# An antibody Fv against a peptidase M23 domain-containing protein

## The starting interface

We began with an antibody Fv set against the strands and loops of a peptidase M23 domain-containing protein from Micrococcales.

The target sequence, possibly a single domain: MRIPVRRLAAIAAAAALWAWPVAAPHPIARPYLAPAGPYGPGHRGIDIRAPAGAEVRAPADGVVHFAGVVVDRPVLSIDHGGGVLSSYEPVVTTLAEGDVVRRGQVIGTLAAGHCTAGTCLHFGVRVDGRYVSPLLFLGGQPRAVLLPP

The starting design: VH: DVQLQESGPSLVKPSQTLSLTCSVTGDSMRVKFVSWIRKFPGNRLEYMGYVYYNGGTYYNPSLKSRISITRDTSKNQYYLDLNSVTTEDTATYYCANHVLSYWGQGTLVTVSA VL: DIVLTQSPATLSVTPGNSVSLSCRASQSIEYDLHWYQQKSHESPRLLIKYNFQSLSGIPSRFSGSGSGTDFTLSINSVETEDFGMYFCQQYFSSLRTFGGGTKLEIK

Here is the predicted structure of the unmutated complex.
């Protein structure tokens, strides 16, 4: 059960661009990677480098979907309507489920613990229950960050 | 404290539009996101859709051609319209907040000739 | 659609005994599974959100476990007030879906 390619393309083409959730420069340490198969590795979002304590901002208007600790990591997610949810970890927030957020609003601060070297924000986007590349919403051209072959 | 309450007709004829109102009282600023859910005879629950603070909506794809969820924030009221009903739309209709932690009491709507 | 399959459909239990109610998802929903109780003539009541977060005022005998596709609601030492319908529900997608329910009844 996959999101049709036409729907994903239409979303990217019709929607206003999202703001990046951390201030520039925001290099991508680990890009989105759709799983190749049931046992294949994947990456369900992008890992964005930013210092610990960096402000994390809402990329678009929405309502807090979840704010709390899942297992051992602080997690925040936002429902933007239209079947689109975004997720942020590890992010410490004072927001609660149901709180309204505006594009650009500070929604929390980045905690350490996600990347092995330095600190990263894991930023995920789901459309109708399926993870997609967040770059479809941020307006960047899809780019492979090629690690040495 | 937040309270939601459904109101509207209990009987609707086939092919007509079912129209319901959800009134939100108490700390209504914490209910920015109203969902509609229905429970069929036989205890099957179906999520119908939502409207949130800026008027944006999400609809269950199975209902998308027939459903409209709207709001009037000045009255703290949220509206469900379901067009072209059949007897299969007979159900108890609920409104709720976005995480479904506050529910209205429910209103039974029967669709019958 | 993410399909939630609950089993058993009916569970008969003597008060004081413990039970487990099952919910299986058609795809991974991580921890985004929620449990509701609905007694006759009442609205659904949220018991547990995100599989493990009990709502305020919910007795500690209710607990959730599992992840991914397989989830369990456990009720330790069932009390007479616990009889009724139990539904699981997922928020992993904006199209929330519910399981078919388990009826918990007195043996």
């Amino acid at each position: 059960m996959r999101i049709p390619v036409r729907r994903l393309a239409a979303i990217a083409a019709a929607a206003a661009l999202w703001a990046w959730p951390v201030a520039a420069p925001h290099p991508i340490a680990r890009p989105y990677l759709a799983p190749a198969g049931p046992y294949g590795p994947g990456h369900r979002g992008i890992d964005i480098r930013a210092p610990a304590g960096a402000e994390v901002r809402a990329p678009a208007d929405g309502v807090v979907h979840f704010a709390g600790v899942v297992v051992d990591r602080p997690v925040l997610s936002i429902d933007h309507g239209g079947g689109v949810l975004s997720s942020y970890e590890p992010v410490v927030t004072t927001l609660a489920e149901g709180d309204v957020v505006r594009r650009g609003q500070v929604i929390g601060t980045l905690a350490a613990g996600h990347c092995t070297a330095g600190t990263c924000l894991h930023f995920g986007v789901r459309v109708d229950g399926r993870y997609v590349s967040p770059l479809l919403f941020l307006g960047g051209q899809p780019r492979a960050v090629l690690l040495p072959p | 404290d937040v309270q939601l309450q459904e109101s509207g007709p209990s009987l609707v004829k086939p092919s007509q539009t079912l129209s319901l109102t959800c009134s939100v009282t108490g700390d209504s600023m914490r209910v920015k996101f109203v969902s509609w859910i229905r429970k069929f005879p036989g205890n099957r629950l179906e999520y119908m859709g939502y409207v949130y603070y800026n008027g944006g909506t999400y609809y269950n794809p199975s209902l998308k051609s027939r459903i409209s969820i709207t709001r009037d924030t000045s009255k703290n009221q949220y509206y469900l319209d379901l067009n072209s009903v059949t007897t299969e739309d007979t159900a108890t209709y609920y409104c709720a907040n976005h995480v479904l932690s506050y529910w209205g009491q429910g209103t039974l709507v029967t669709v019958s000739a | 659609d993410i399909v939630l399959t609950q089993s058993p459909a009916t569970l008969s239990v003597t008060p004081g005994n413990s039970v487990s109610l099952s919910c299986r998802a058609s795809q991974s929903i991580e921890y985004d599974l929620h449990w509701y109780q609905q007694k006759s003539h009442e609205s659904p009541r949220l018991l547990i959100k995100y599989n493990f977060q009990s709502l305020s005022g919910i007795p500690s005998r209710f607990s959730g476990s599992g992840s991914g596709t397989d989830f369990t609601l456990s009720i330790n030492s069932v009390e007479t007030e616990d009889f009724g319908m139990y539904f699981c529900q997922q928020y992993f997608s904006s199209l929330r879906t519910f399981g078919g329910g388990t009826k918990l009844e007195i043996k």

Every structure and binding outcome here was computed, and none was measured. The prefixes H: and L: mark the binder's heavy and light chains, and unprefixed residues belong to the target. Numbering runs sequentially along each chain and follows no antibody scheme.

On the heavy side, H:Phe33 and H:His98 rested on Val63, H:Tyr53 lay against Val100 and Arg102, and H:Tyr50 hydrogen-bonded to Asp79. The light chain brought aromatic rings to His65, Phe66 and Val70, and set L:Phe92 against Arg126, Gly129 and Tyr131. Salt bridges joined L:Glu30 to Arg44 and L:Lys49 to Glu97. Each trial was built on the best design so far, which we'll call the parent.

## CDR-L3 and its heavy-chain neighbours

Trial 1 made the substitution L:Y91S in CDR-L3, where the tyrosine had leaned on His65. Carrying L:Y91S, the binder formed a stronger predicted interaction than the parent, and took its place. L:Ser91 hydrogen-bonded to His65 through its backbone, while H:Tyr52 gained a hydrogen bond to the backbone of Asp79. Removing a bulky ring may have let both chains settle more comfortably.

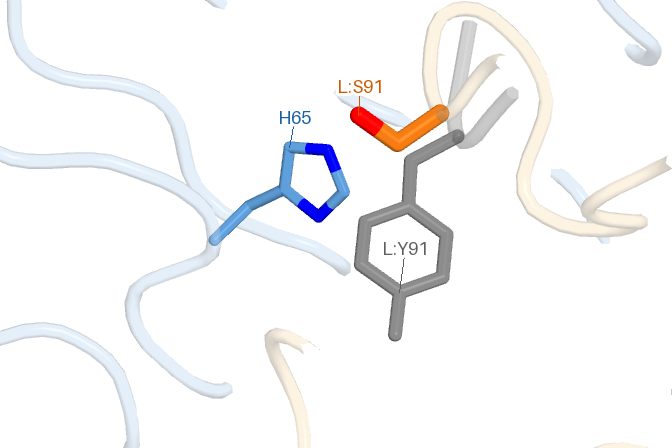
L:Y91S beside His65, with the old side chain in gray, the new one in orange and the target in blue. Throughout, dashed lines are the polar contacts of just the one model drawn; the description keeps to bonds found in a majority of the models.

Trial 2 combined H:Y52L + L:F92T. The CDR-H2 tyrosine had touched Val63 as well as Asp79, and the phenylalanine had covered Arg126, Gly129 and Tyr131, its backbone bonding to Arg126. The predicted verdict on this variant was a severely impaired binder. It could not be placed reliably on the target, and this trial alone could not tell us which substitution was responsible.

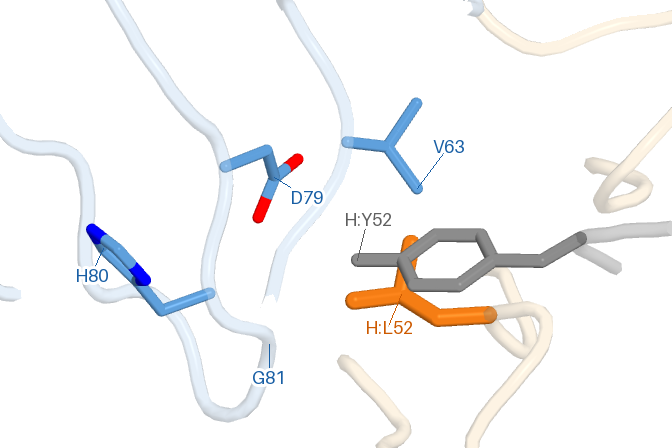
H:Y52L with Val63, Asp79, His80 and Gly81.

Trial 3 changed only that phenylalanine, with L:F92D. So, the variant versus the parent: the variant was predicted to bind far more weakly. No trustworthy pose emerged. An aspartate might look like a natural partner for Arg126, but this patch seemed to need a broad, nonpolar ring that a small charged group could not replace.

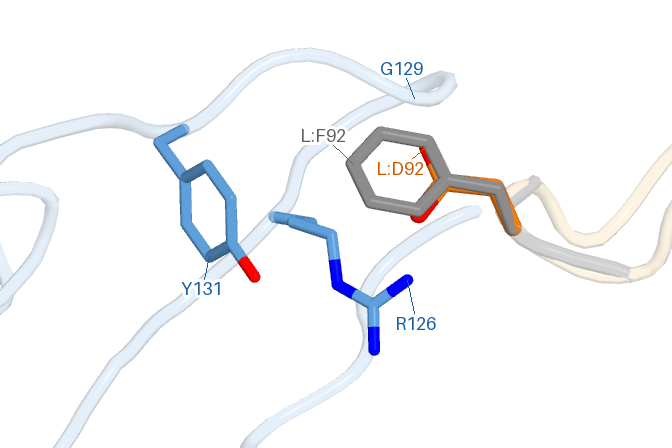
L:F92D laid onto the parent's pose, with Arg126, Gly129 and Tyr131.

Trial 4 was H:H98D + L:F92L, changing the same ring along with a CDR-H3 histidine that had grazed Val64, His65 and Asp79. For this variant, we'd expect binding to be far weaker than the parent's. Its position on the target was again uncertain. Leucine may have been a poor stand-in for a flat ring, or the new aspartate may have repelled Asp79.

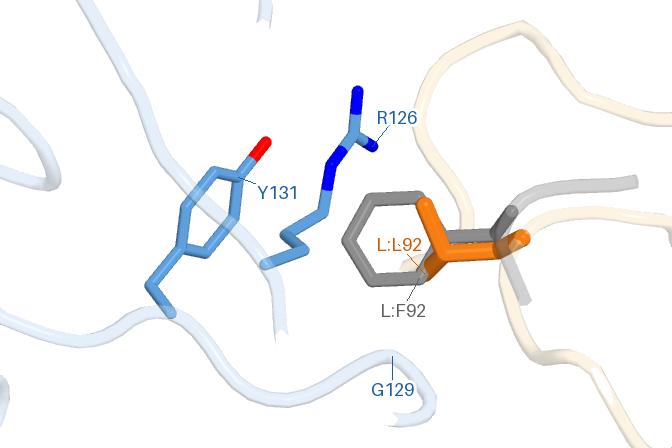
L:F92L with Arg126, Gly129 and Tyr131.

Trial 5 took H:Y52L alone, replacing the tyrosine that met Val63 and the Asp79 backbone. Under this substitution, interaction with the target was predicted to be favoured, and the variant became the parent. The leucine only brushed Val63, Asp79, His80 and Gly81. However, H:Tyr53 gained contact with Gly62 and a hydrogen bond to the Val101 backbone, and H:Thr57 paired backbone to backbone with Gly82. The smaller residue probably helped the rest of CDR-H2 to seat. This also pointed to L:F92T as the damaging change in trial 2.

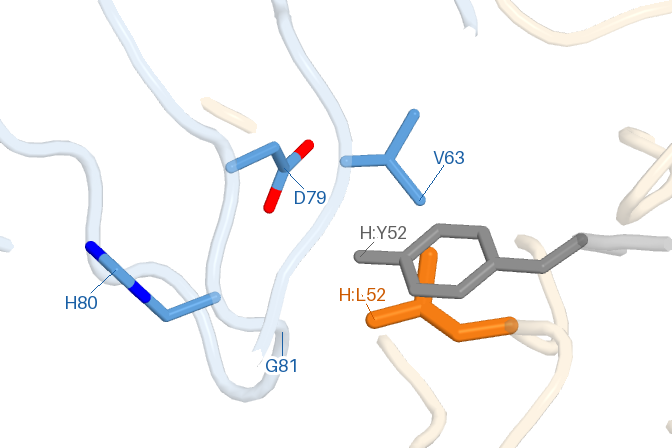
H:Y52L beside Val63 and the stretch from Asp79 to Gly81.

## The light chain around Asp128 and Phe66

Trial 6 introduced L:S93D in CDR-L3, where serine had lightly touched Leu85, Asp128 and Gly129. We flagged it as probably indistinguishable from the parent in predicted binding, and the parent stayed. The aspartate pressed against Asp128 and Gly129, bringing two negative charges together. H:His98 gained a bond to the Val64 backbone and L:Tyr31 reached Phe66, but L:Asp32 lost its hydrogen bond to His65. The gains and costs may have cancelled.

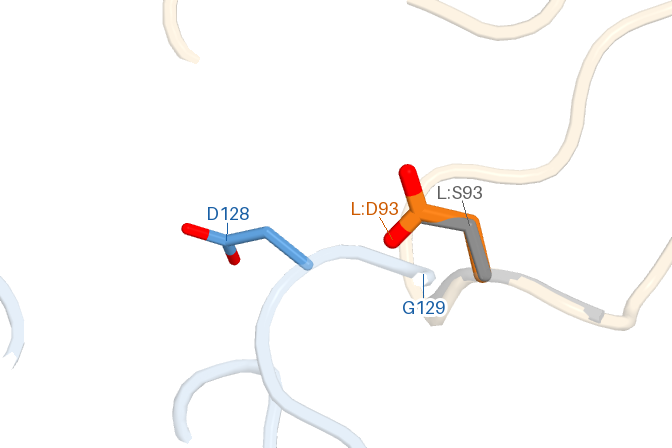
L:S93D with Asp128 and Gly129.

Trial 7 paired L:E30M + L:Y50W. The CDR-L1 glutamate had held Arg44 by a salt bridge and Tyr131 by a hydrogen bond, while the CDR-L2 tyrosine had rested on Phe66 and bonded to the His65 backbone. Carrying both, the binder roughly matched the parent's predicted interaction and was not kept. Methionine merely skimmed Tyr131, and the L:Asp32 bond to His65 went. Tryptophan spread over His65, Phe66 and Glu97 and hydrogen-bonded to the last, perhaps making up for those losses.

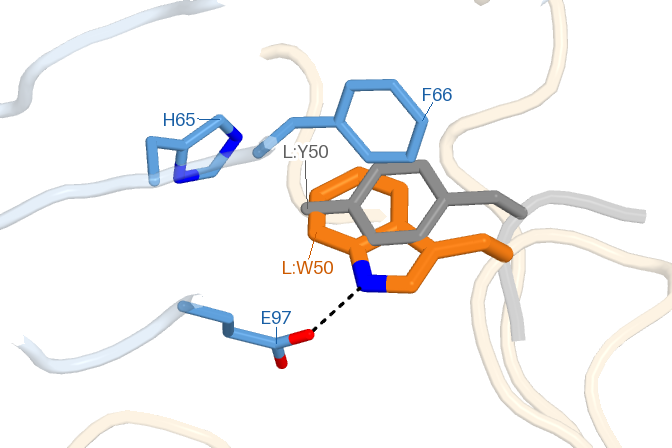
L:Y50W with His65, Phe66 and Glu97.

Trial 8 returned to the serine near Leu85, Asp128 and Gly129 with L:S93T. The computed verdict was an impaired binder. Threonine made only faint contact itself. Despite some gains elsewhere, H:Tyr53 lost its packing on Gly62, and the hydrogen bonds from L:Gln27 to Gly129 and L:Asp32 to His65 disappeared. Since aspartate had been tolerated, threonine's branching next to the backbone may have been the difficulty.

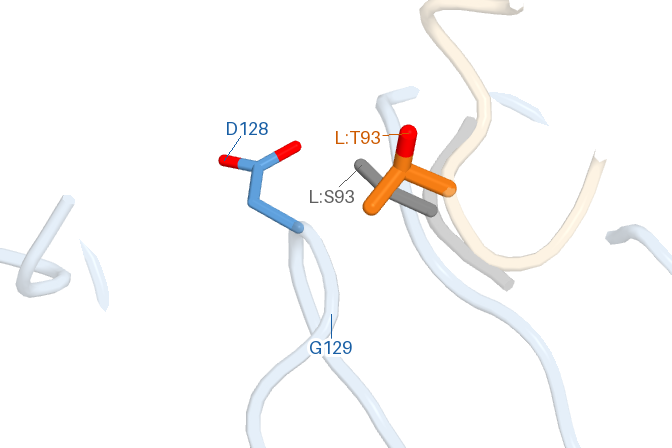
L:S93T with Asp128 and Gly129.

Trial 9 joined H:M29K + L:Y31F. The CDR-H1 methionine had no lasting target contact, and the CDR-L1 tyrosine had sat on Val70. So, against the parent, this variant was predicted to bind more tightly, and both substitutions were carried forward. H:Lys29 likewise found no steady partner, while L:Phe31 touched both Phe66 and Val70. Dropping the hydroxyl plausibly suited that nonpolar patch, although neither substitution was tested alone.

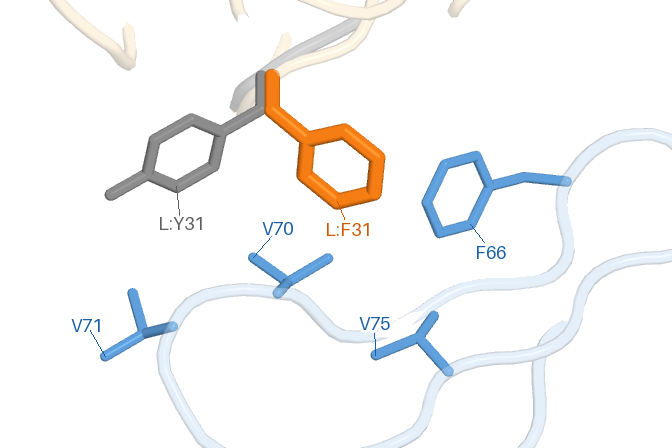
L:Y31F with Phe66, Val70, Val71 and Val75.

## Around Glu97 and Asp79

Trial 10 was L:K49S + L:S94Q. The framework lysine had formed the salt bridge to Glu97, and the CDR-L3 serine had nestled against Gly83. For this variant, expected binding was far weaker than the parent's. With no dependable pose, we could only guess at the cause: a lost charge pair, a longer side chain crowding Gly83, or both.

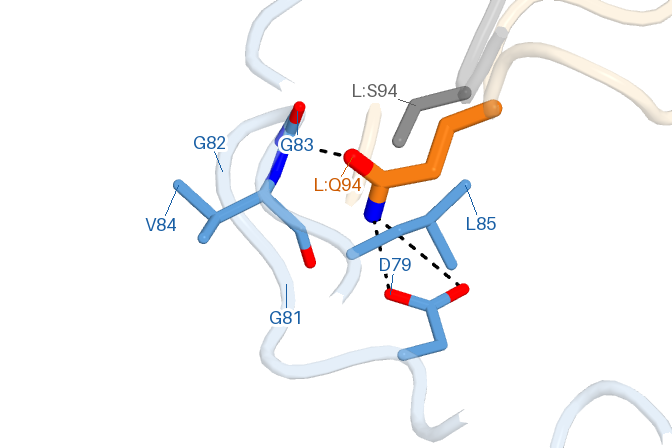
L:S94Q with Asp79 and the stretch from Gly81 to Leu85.

Trial 11 combined H:H98Y + L:S91D. In this parent the histidine had bonded to the Val64 backbone and touched His65, which the serine's backbone also held. Under these substitutions, the modelled interaction was disfavoured. H:Tyr98 lay on Val63 and Asp79 and hydrogen-bonded to His65 and Asp79, while L:Asp91 kept the backbone bond. However, H:Lys32 gave way to H:Phe33 on Val100, H:Tyr50 left Gly81, and H:Tyr53 lost its bond to Arg102. The larger ring may have displaced neighbouring loops, or the added charge may have been costly to bury.

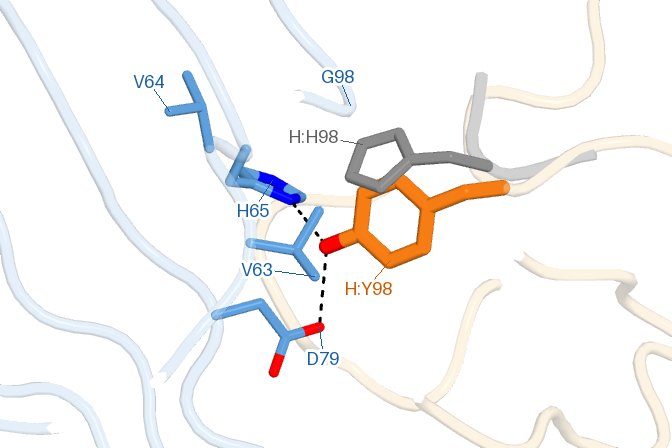
H:H98Y with Val63, Val64, His65, Asp79 and Gly98.

Trial 12 made H:V99N in CDR-H3, where valine had rested against Glu97. We flagged its predicted binding as probably no different from the parent's, and it was not carried forward. Asparagine hydrogen-bonded to Glu97, H:Phe33 reached Asp79, and H:His98 traded its His65 contact for a bond to the Gly98 backbone. The new polar contact may have only repaid the cost of shedding water.

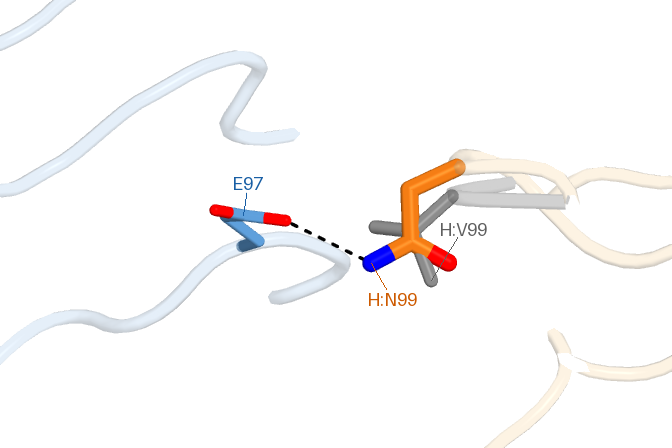
H:V99N beside Glu97.

## CDR-H1

Trial 13 applied H:F33S to the ring lying on Val63. Carrying this substitution, the binder formed a predicted interaction on a level with that of the parent, which stayed. Serine scarcely reached Val63, and a few contacts lapsed, including H:Lys32 on Val100. Meanwhile H:His98 moved from His65 to Val63 and Asp79, and H:Tyr50 packed against Asp79, so neighbours apparently covered for the missing ring.

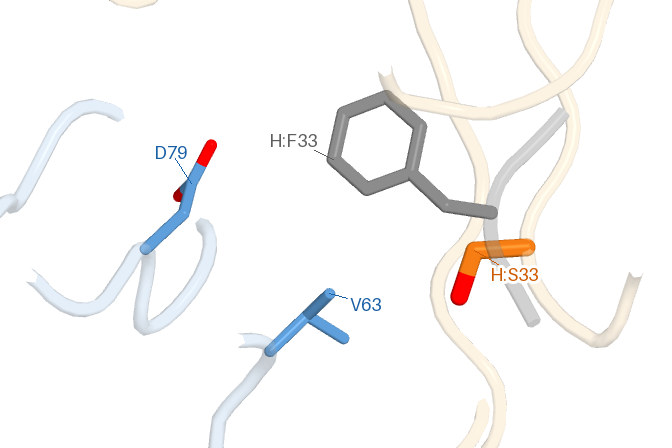
H:F33S with Val63 and Asp79.

Trial 14, H:R30K, replaced an arginine that had no persistent contact with the target. The predicted verdict was an equivalent binder, so the parent remained. Lysine kept the positive charge and made no steady contact either, which probably explained the tolerance. H:Tyr53 lost its hydrogen bond to Arg102 without evident cost, suggesting that this bond alone mattered little.

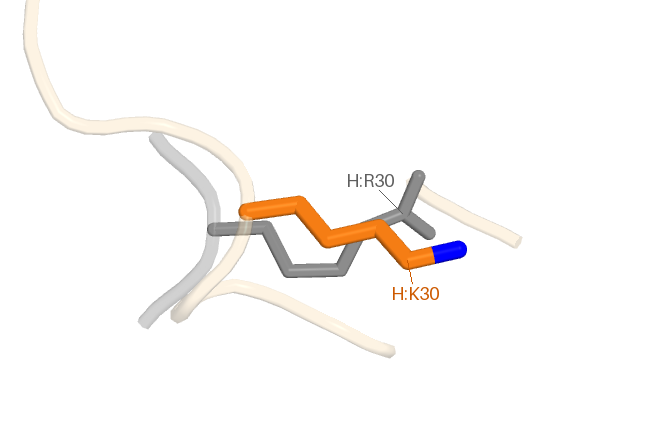
H:R30K, with no target residue near enough to be drawn.

## CDR-H2 and CDR-L3

Trial 15 paired H:Y50H + L:S94F. The tyrosine had bonded to Asp79 and leaned on Gly81, while the serine met Gly83. So, set against the parent, the variant bound far more weakly in the prediction. It had no reliable pose to inspect. Histidine may have fallen short of Asp79, or phenylalanine may have lacked room beside Gly83, as we suspected for glutamine.

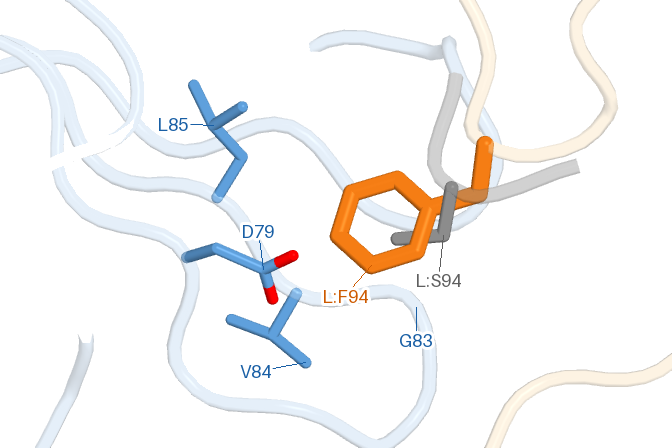
L:S94F with Asp79, Gly83, Val84 and Leu85.

Trial 16 combined H:Y53Q + L:F92Y. The tyrosine had spanned Gly62, Val63, Val100 and Arg102, bonding to Arg102 and the backbones of Gly62 and Val101. The phenylalanine had still covered Arg126, Gly129 and Tyr131. For this variant, we'd expect much weaker binding than the parent's. H:Gln53 retained only Val100, while L:Tyr92 kept Arg126 and Gly129 but lost Tyr131. Dismantling the H:Tyr53 network seemed the likelier cause, although the added hydroxyl on the light chain may have contributed.

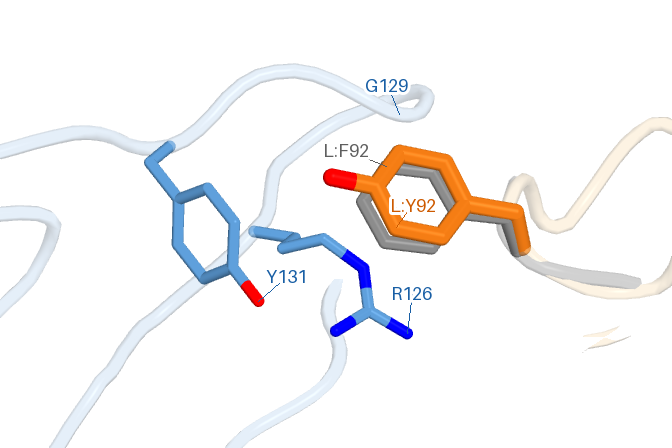
L:F92Y with Arg126, Gly129 and Tyr131.

## The whole interface

The best design came from trial 9 and carried H:M29K + H:Y52L + L:Y31F + L:Y91S. It was predicted to bind far better than the start, with a confidently modelled interface.

Its sequence: VH: DVQLQESGPSLVKPSQTLSLTCSVTGDSKRVKFVSWIRKFPGNRLEYMGYVLYNGGTYYNPSLKSRISITRDTSKNQYYLDLNSVTTEDTATYYCANHVLSYWGQGTLVTVSA VL: DIVLTQSPATLSVTPGNSVSLSCRASQSIEFDLHWYQQKSHESPRLLIKYNFQSLSGIPSRFSGSGSGTDFTLSINSVETEDFGMYFCQQSFSSLRTFGGGTKLEIK

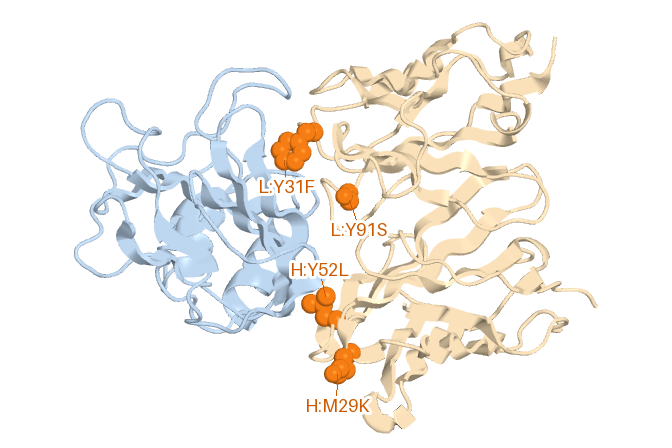
The final complex, with the target in pale blue, the binder in pale orange and the side chains that differ from the start as orange spheres.

What did this target want? The predictions favoured two aromatic anchors: L:Phe92 against Arg126, Gly129 and Tyr131, and H:Tyr53 across Gly62, Val63, Val100 and Arg102. The evidence was firmer for L:Phe92, since H:Tyr53 was changed only in a pair. They also favoured smaller residues next to those anchors, L:Ser91 and H:Leu52, each of which beat a tyrosine on its own.

The favoured design offered the nonpolar ring of L:Phe31 to Phe66 and Val70, and met Asp79 with H:Tyr50 and L:Arg96. It paired Glu97 with L:Lys49, kept H:His98 beside Val64 and His65, and left the small L:Ser94 against Gly83. These preferences rested on paired substitutions or on contacts alone. H:Arg30, H:Phe33 and H:Val99 each tolerated the one replacement tried.

The predictions argued against small polar or acidic replacements for L:Phe92, and against threonine in place of L:Ser93. Less certainly, they discouraged adding bulk at L:Ser94, removing the charge of L:Lys49, or exchanging H:His98 for aspartate or tyrosine. Overall, they favoured keeping the anchoring rings and giving the loops around them room to settle.